# Reading a Helical Binder's Interface, One Change at a Time

## The starting design and how it sits

The target is an antibiotic biosynthesis monooxygenase from Gemmobacter, or possibly one domain of it. All structures and binding effects described here are computed by a prediction model; none has been measured in a laboratory.

Target sequence: MSDPIYVVAHVRARPGHEDALRAALLKLVEFAKSEPGFIRYDLHEDLATPGRFTFYEIWRDKAALDLHAATENMRAHQSLTRHWVAEAGVELVRKLNR

Starting binder: RRVTEEQLEDIYDFLRVLLGPREAREVFRELRREVRERGLGAPEVLERLIRIVLENIEYAQLPGYYDILRDLFRDHAEEFEALRRAVEEERRR

Predicted structure:
């Protein structure tokens, strides 16, 4: 069994689009739970900066992560929200502790 | 008052985000037919989208979805607010 893939992703809304982006991101969480290879897909909002979001994700393997990134849901999400996002980034990471 | 093809594509993306791809495809197919073949206008489309949101989204999340609809129909802002209030009032009964 291969090691899981750990992901930290960040998304920041442009001013005035925080609620819209939050709503759209929550739907991604809902749909991610039924995807092949899903283990964790937790959405967080920064306490100091409303509209700054962080995903903590765990996928069974790289193939599962790649499928998630290629879903019709993800394409529609990116198209719908493209003008609401000021900044976004994704980091694949290795968990050092157990 | 007409819904453009560009607006239809944005609406489709919204429906896919809200309902998932399978249900969105069916809902959008019917909506697109009504716009193209029966001349359904922006107010009627907007009202239908408001009803779909209210049927699928919990109260706490409604402000975000209303902001999405305001963005999609920014040229109809006053009409959106009137329709939203009317639909919400109707459903309280």
């Amino acid at each position: 069994m291969s090691d899981p893939i750990y992901v930290v992703a960040h998304v920041r809304a442009r001013p005035g689009h925080e609620d819209a982006l939050r709503a759209a991101l929550l739907k991604l969480v809902e749909f991610a739970k039924s995807e092949p290879g899903f283990i964790r897909y937790d959405l967080h909002e920064d306490l100091a900066t409303p509209g700054r979001f962080t995903f903590y994700e765990i996928w069974r393997d790289k193939a599962a992560l790649d499928l998630h990134a290629a879903t019709e849901n993800m394409r529609a999400h990116q198209s719908l929200t493209r003008h609401w996002v000021a900044e976004a980034g994704v980091e694949l990471v290795r968990k050092l502790n157990r | 008052r007409r819904v453009t093809e560009e607006q239809l594509e944005d609406i489709y993306d919204f429906l896919r985000v809200l309902l998932g791809p399978r249900e969105a495809r069916e809902v959008f197919r019917e909506l697109r037919r009504e716009v193209r073949e029966r001349g359904l206008g922006a107010p009627e489309v907007l009202e239908r989208l408001i009803r779909i949101v209210l049927e699928n989204i919990e109260y706490a999340q409604l402000p975000g979805y209303y902001d999405i609809l305001r963005d999609l129909f920014r040229d109809h802002a006053e009409e959106f607010e009137a329709l939203r209030r009317a639909v919400e009032e109707e459903r309280r009964r």

The binder is a 93-residue helical minibinder that meets the target mainly through helices 1 and 4. On helix 1, V17 lies against the target's A24, K27, A76, H77 and L80, F14 rests on L80, D13 hydrogen-bonds to S79, and R16 pairs with E72. On helix 4, I68 sits against A20 and W84, Y65 against A23 and K27, and D71 hydrogen-bonds to W84. At the start of helix 2, P21 and R25 both meet E72. One awkward spot is the binder's D67, which lies close to the target's D19, another negative charge.

Each round below alters the parent sequence, meaning the best design so far. A change is carried forward only if it is predicted to improve on that parent.

## Helices 1 and 4: positions 17, 14 and 68

Determine whether binding rises after V17L, a change in the middle of helix 1.

No, predicted binding falls by a wide margin. V17 touches five target residues, A24, K27, A76, H77 and L80, but with L17 the model finds no dependable placement for the binder. Leucine is just as greasy as valine, so the likelier problem is its different size and shape in a crowded spot.

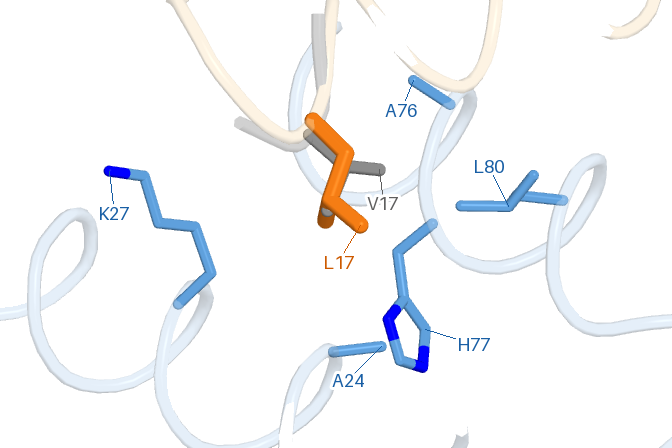
V17L, with the old side chain in gray, the new one in orange and the target's A24, K27, A76, H77 and L80 in blue. In every panel, a dashed line is a polar contact in that particular model; the text goes by what most predictions agree on, which may be fewer bonds.

State how the F14I substitution, also on helix 1, alters the interaction between the binder and the target.

The interaction is greatly diminished in the prediction. F14 rests on the target's L80, and with I14 no trustworthy pose remains. Isoleucine is still apolar, so the loss probably reflects the missing aromatic ring.

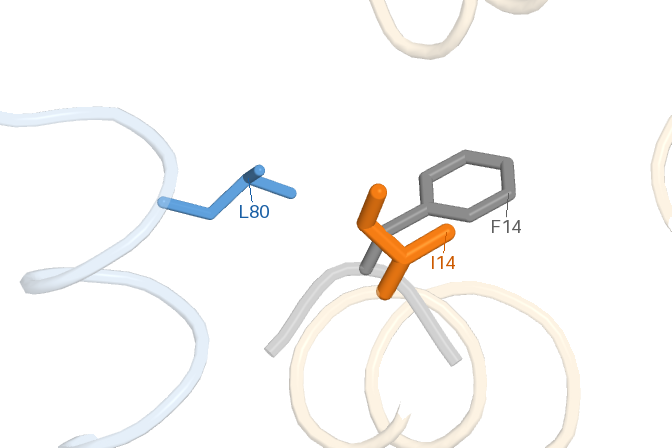
F14I beside the target's L80.

Could I trouble you to assess whether I68Q, on helix 4, turns this binder into a better or a worse binder?

A much worse binder, by prediction. I68 packs against the target's A20 and W84, and the model cannot place Q68 reliably. Glutamine's polar end is probably a poor match for these largely apolar neighbors.

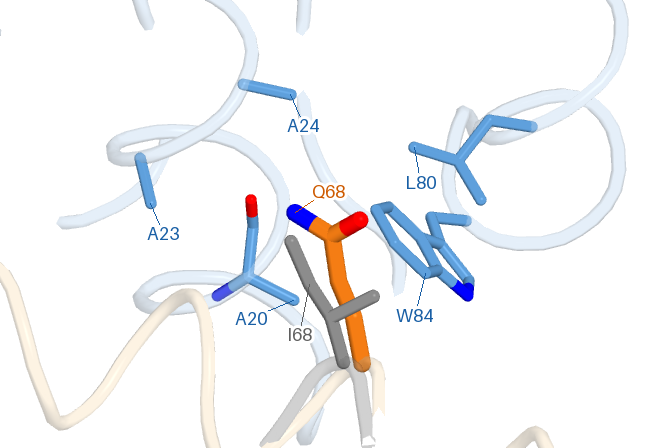
I68Q, the variant laid onto the earlier design's pose, with the target's A20, A23, A24, L80 and W84.

Back at position 17, does V17D help or hurt?

It hurts, and the predicted drop is large. The valine's contacts with A24, K27, A76, H77 and L80 give way to an uncertain pose. K27 is positive and might have welcomed an aspartate, but most of the surroundings are apolar, which likely makes a charge costly here.

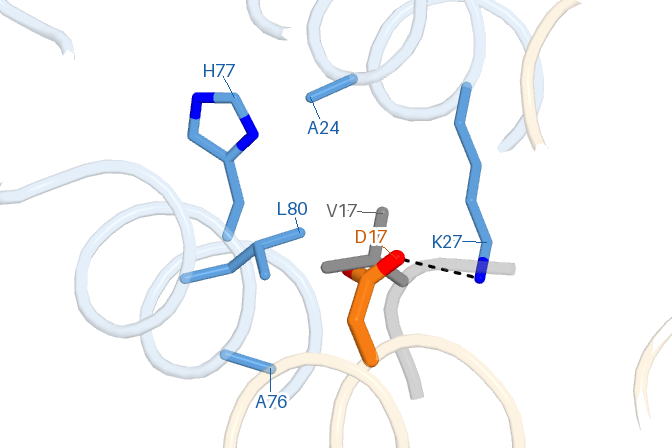
V17D with the target's A24, K27, A76, H77 and L80.

Determine whether binding rises after F14E.

No, it falls steeply in the model. The phenylalanine's packing on L80 is replaced by a glutamate whose position cannot be predicted with any assurance. A negative charge has little to offer a leucine, which is the probable reason.

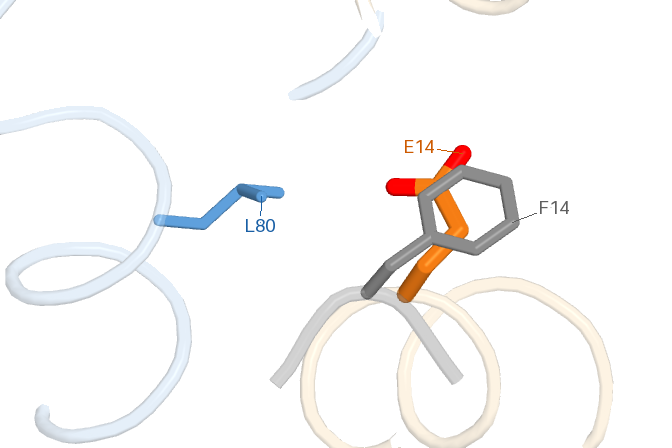
F14E, the variant laid onto the earlier design's pose, beside the target's L80.

## Position 16 and helix 3

State how the R16I substitution, on helix 1, alters the interaction between the binder and the target.

The interaction is enhanced, according to the prediction. R16 packs on the target's E72 and A76 and forms a salt bridge with E72. I16 gives up the salt bridge but keeps both packing contacts, while the binder's D13 gains a salt bridge with R75 and Q61 comes to rest on L26. Perhaps an apolar side chain simply suits A76 better than a charged one. The parent sequence now carries I16.

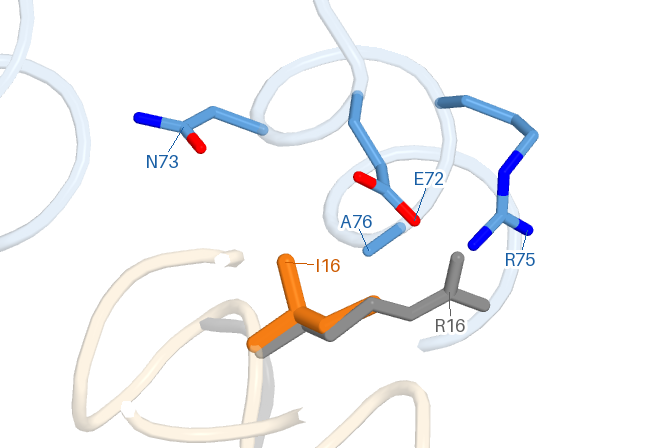
R16I with the target's E72, N73, R75 and A76.

Could I trouble you to assess whether N56L, on helix 3, turns this binder into a better or a worse binder?

A better binder, as modelled. Neither N56 nor L56 makes a steady contact with the target, so nothing at the position itself explains the gain. Elsewhere the contacts shift both ways: V17 packs on K27, D67 on A20, and D71 hydrogen-bonds to W84, while Q61 leaves L26 and Y65 loses its hydrogen bond to the backbone of A23. The cause stays open. The parent sequence now carries both I16 and L56.

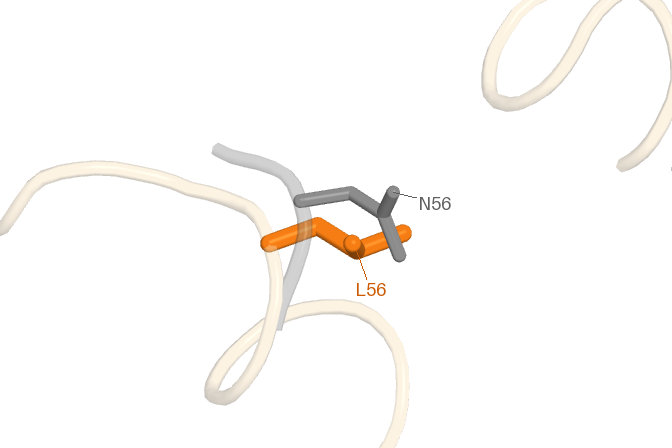
N56L, where no target residue is close enough to be drawn.

## Around positions 64, 21 and 17

Does G64E, on helix 4, help or hurt?

It hurts badly, on the model's account. G64 only grazes the target's D19, A20 and A23. E64 packs on A23, but F14 loses L80, V17 loses A24 and D67 loses A20. A large side chain where there was none may push the helix out of place, and its negative charge near D19 could add to the trouble.

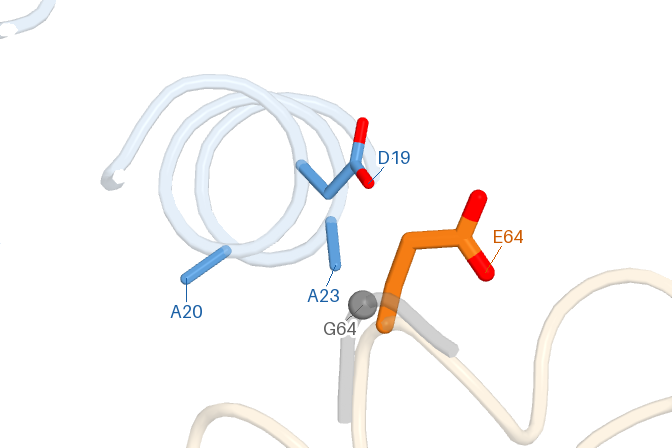
G64E with the target's D19, A20 and A23.

Determine whether binding rises after P21A, at the start of helix 2.

No, predicted binding falls, though not drastically. P21 packs on the target's E72 and N73. A21 still packs on E72, and its backbone hydrogen-bonds to N73. Y65 regains its bond to the backbone of A23 and Q61 its contact with L26, but V17 and Y65 both lose their packing on K27, and D67 loses A20. The smaller alanine probably fills the space less well.

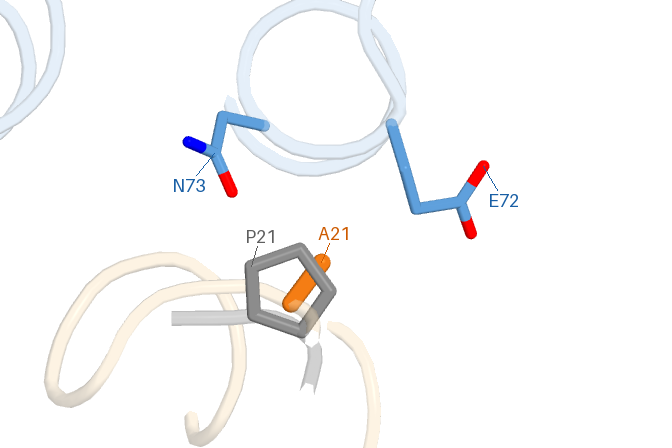
P21A with the target's E72 and N73.

State how the V17E substitution alters the interaction between the binder and the target.

The interaction is severely diminished, the model predicts. V17's five contacts, with A24, K27, A76, H77 and L80, are replaced by a glutamate in no settled position. Like aspartate, it brings a charge into mostly apolar company, and it is bulkier than valine as well.

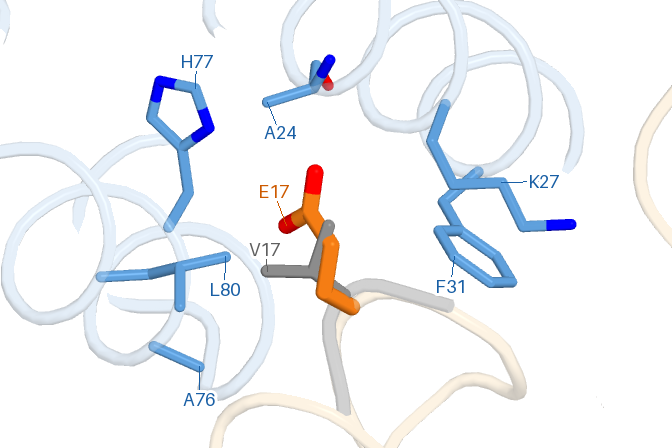
V17E with the target's A24, K27, F31, A76, H77 and L80.

Could I trouble you to assess whether G64V turns this binder into a better or a worse binder?

A far worse binder, in the prediction. Where G64 lightly brushes D19, A20 and A23, V64 packs on D19. Meanwhile F14 comes away from L80 and Y65 from K27, and D67 no longer sits close to D19. Valine carries no charge, so bulk alone seems enough to cause harm at this position.

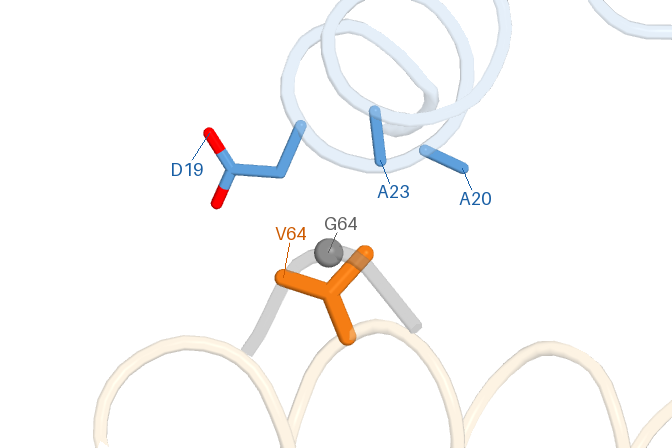
G64V with the target's D19, A20 and A23.

## From helix 1 into the loop

Does L19F, near the end of helix 1, help or hurt?

Neither; predicted binding stays about level, and the parent sequence is kept. L19 and F19 both touch the target's F31 only lightly. With so little contact before or after, the added ring has little to act on.

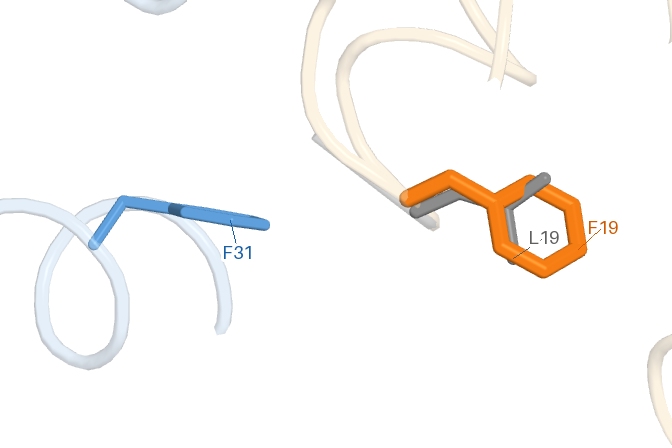
L19F beside the target's F31.

Determine whether binding rises after I16F.

No, it falls heavily by the model's estimate. I16 packs on E72 and A76; F16 keeps both and adds N73. Yet F14 loses L80, V17 loses A24 and P21 loses E72. The larger ring likely gains its contact at its neighbors' expense.

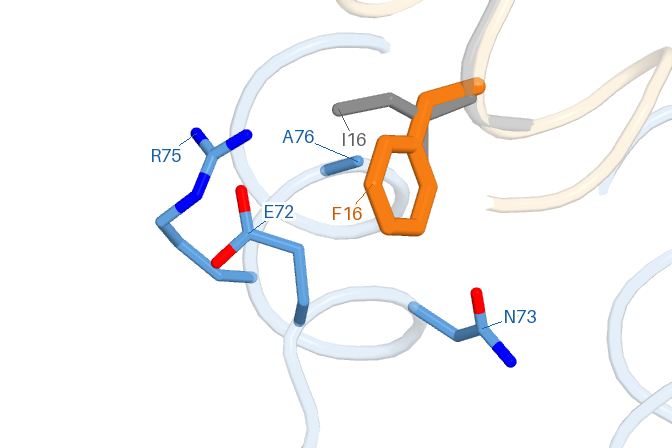
I16F with the target's E72, N73, R75 and A76.

State how the I16Y substitution alters the interaction between the binder and the target.

The interaction is strongly diminished in the computed complex. Y16 also packs on E72, N73 and A76, against E72 and A76 for I16, and the binder's E6 gains a salt bridge with R82. The losses match those of phenylalanine: F14 from L80, V17 from A24 and P21 from E72. Bulk again looks like the likely culprit.

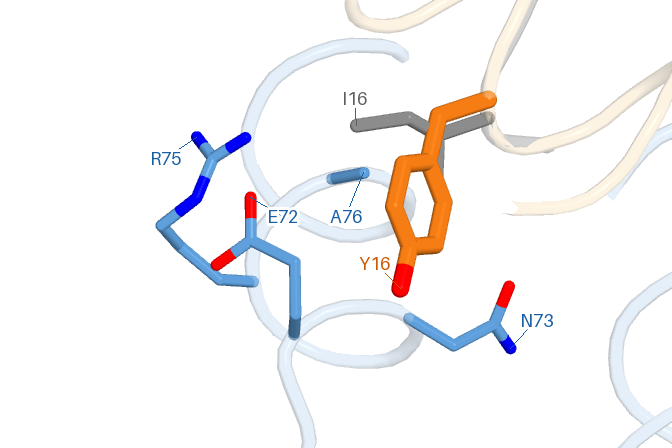
I16Y with the target's E72, N73, R75 and A76.

Could I trouble you to assess whether D13E, on helix 1, turns this binder into a better or a worse binder?

A worse binder, by a plain predicted margin. D13 has a salt bridge with R75, packing on A76 and a hydrogen bond to S79. E13 keeps the last two and also packs on S79, but the salt bridge goes, as do I16's contact with E72 and P21's with N73. The charge is unchanged, so the longer side chain is the probable cause.

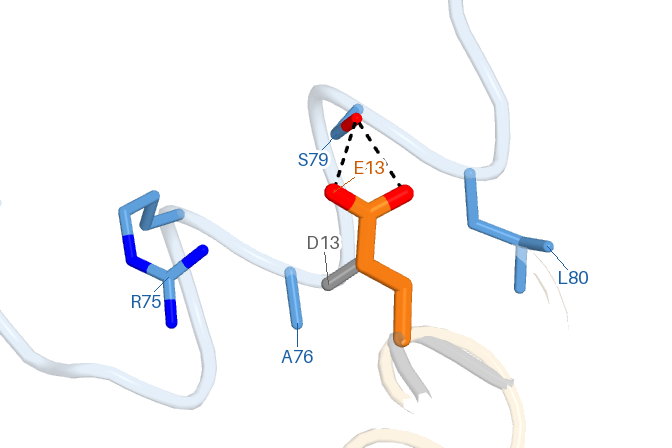
D13E with the target's R75, A76, S79 and L80.

Does G20I, in the loop between helices 1 and 2, help or hurt?

It hurts, and the expected loss is large. G20 brushes F31 and N73, while I20 holds no steady contact. E6 gains a salt bridge with R82, D13 packs on L80 and Y65 hydrogen-bonds to K27, but F14 loses L80, V17 loses A24, and the hydrogen bond from L18's backbone to K27 disappears. A bulky side chain probably disturbs this tight spot.

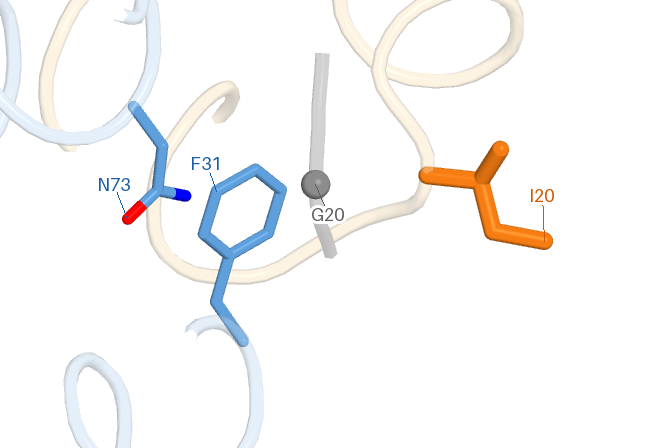
G20I with the target's F31 and N73.

## Helix 4 at position 68

Determine whether binding rises after I68P.

No, predicted binding falls sharply. I68 packs on A20 and W84; P68 keeps W84 but meets A23 instead of A20, and V17 loses K27. Proline is apolar, so polarity is not the issue here. It fits poorly inside a helix, which may be what undoes the arrangement.

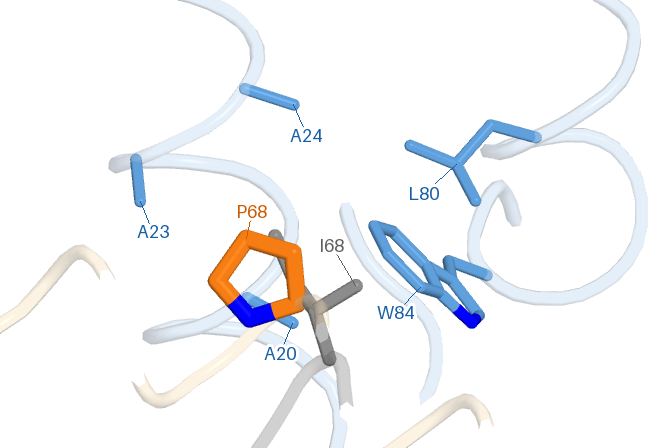
I68P, the variant laid onto the earlier design's pose, with the target's A20, A23, A24, L80 and W84.

The best design overall is therefore the starting sequence with R16I and N56L, predicted to bind far better than the start.

Final binder: RRVTEEQLEDIYDFLIVLLGPREAREVFRELRREVRERGLGAPEVLERLIRIVLELIEYAQLPGYYDILRDLFRDHAEEFEALRRAVEEERRR

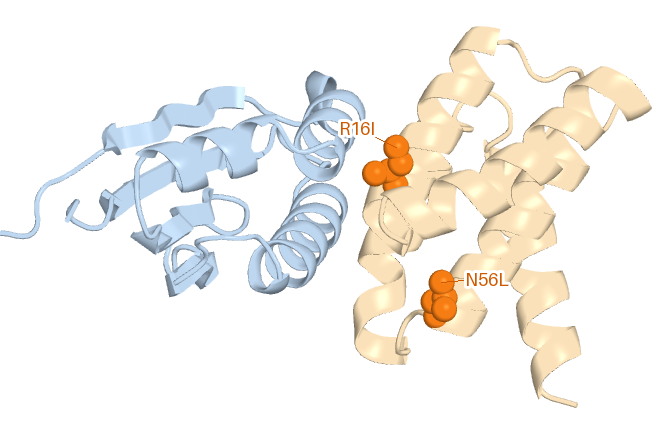
The whole final complex, target in pale blue and binder in pale orange, with the side chains that differ from the start as orange spheres.

## What this target wants from a binder

The predictions favor a compact apolar patch on helix 1, set against the target's A24, A76 and L80. Position 17 wants valine: leucine, aspartate and glutamate all fail there. Position 14 wants phenylalanine, since neither isoleucine nor glutamate replaces it. Position 16 favors a mid-sized apolar side chain; isoleucine is predicted to beat arginine, while phenylalanine and tyrosine appear too large.

Around that patch, aspartate at 13 suits R75 and S79 better than the longer glutamate, and proline at 21 is preferred to alanine beside E72 and N73. On helix 4, position 68 favors isoleucine against A20 and W84, over both polar glutamine and helix-unfriendly proline.

Small residues matter too. The glycines at 64 and 20 are best left alone, as every bulkier replacement tried is predicted to cost a great deal. Position 19 tolerates leucine or phenylalanine. Leucine at 56 is predicted to help without touching the target, for reasons the contacts do not reveal. The binder's D67 still sits near the target's D19, and no change at that position has been tried.

Above all, a new contact is not a gain in itself: several changes here add one and are still predicted to weaken binding, as contacts elsewhere are lost.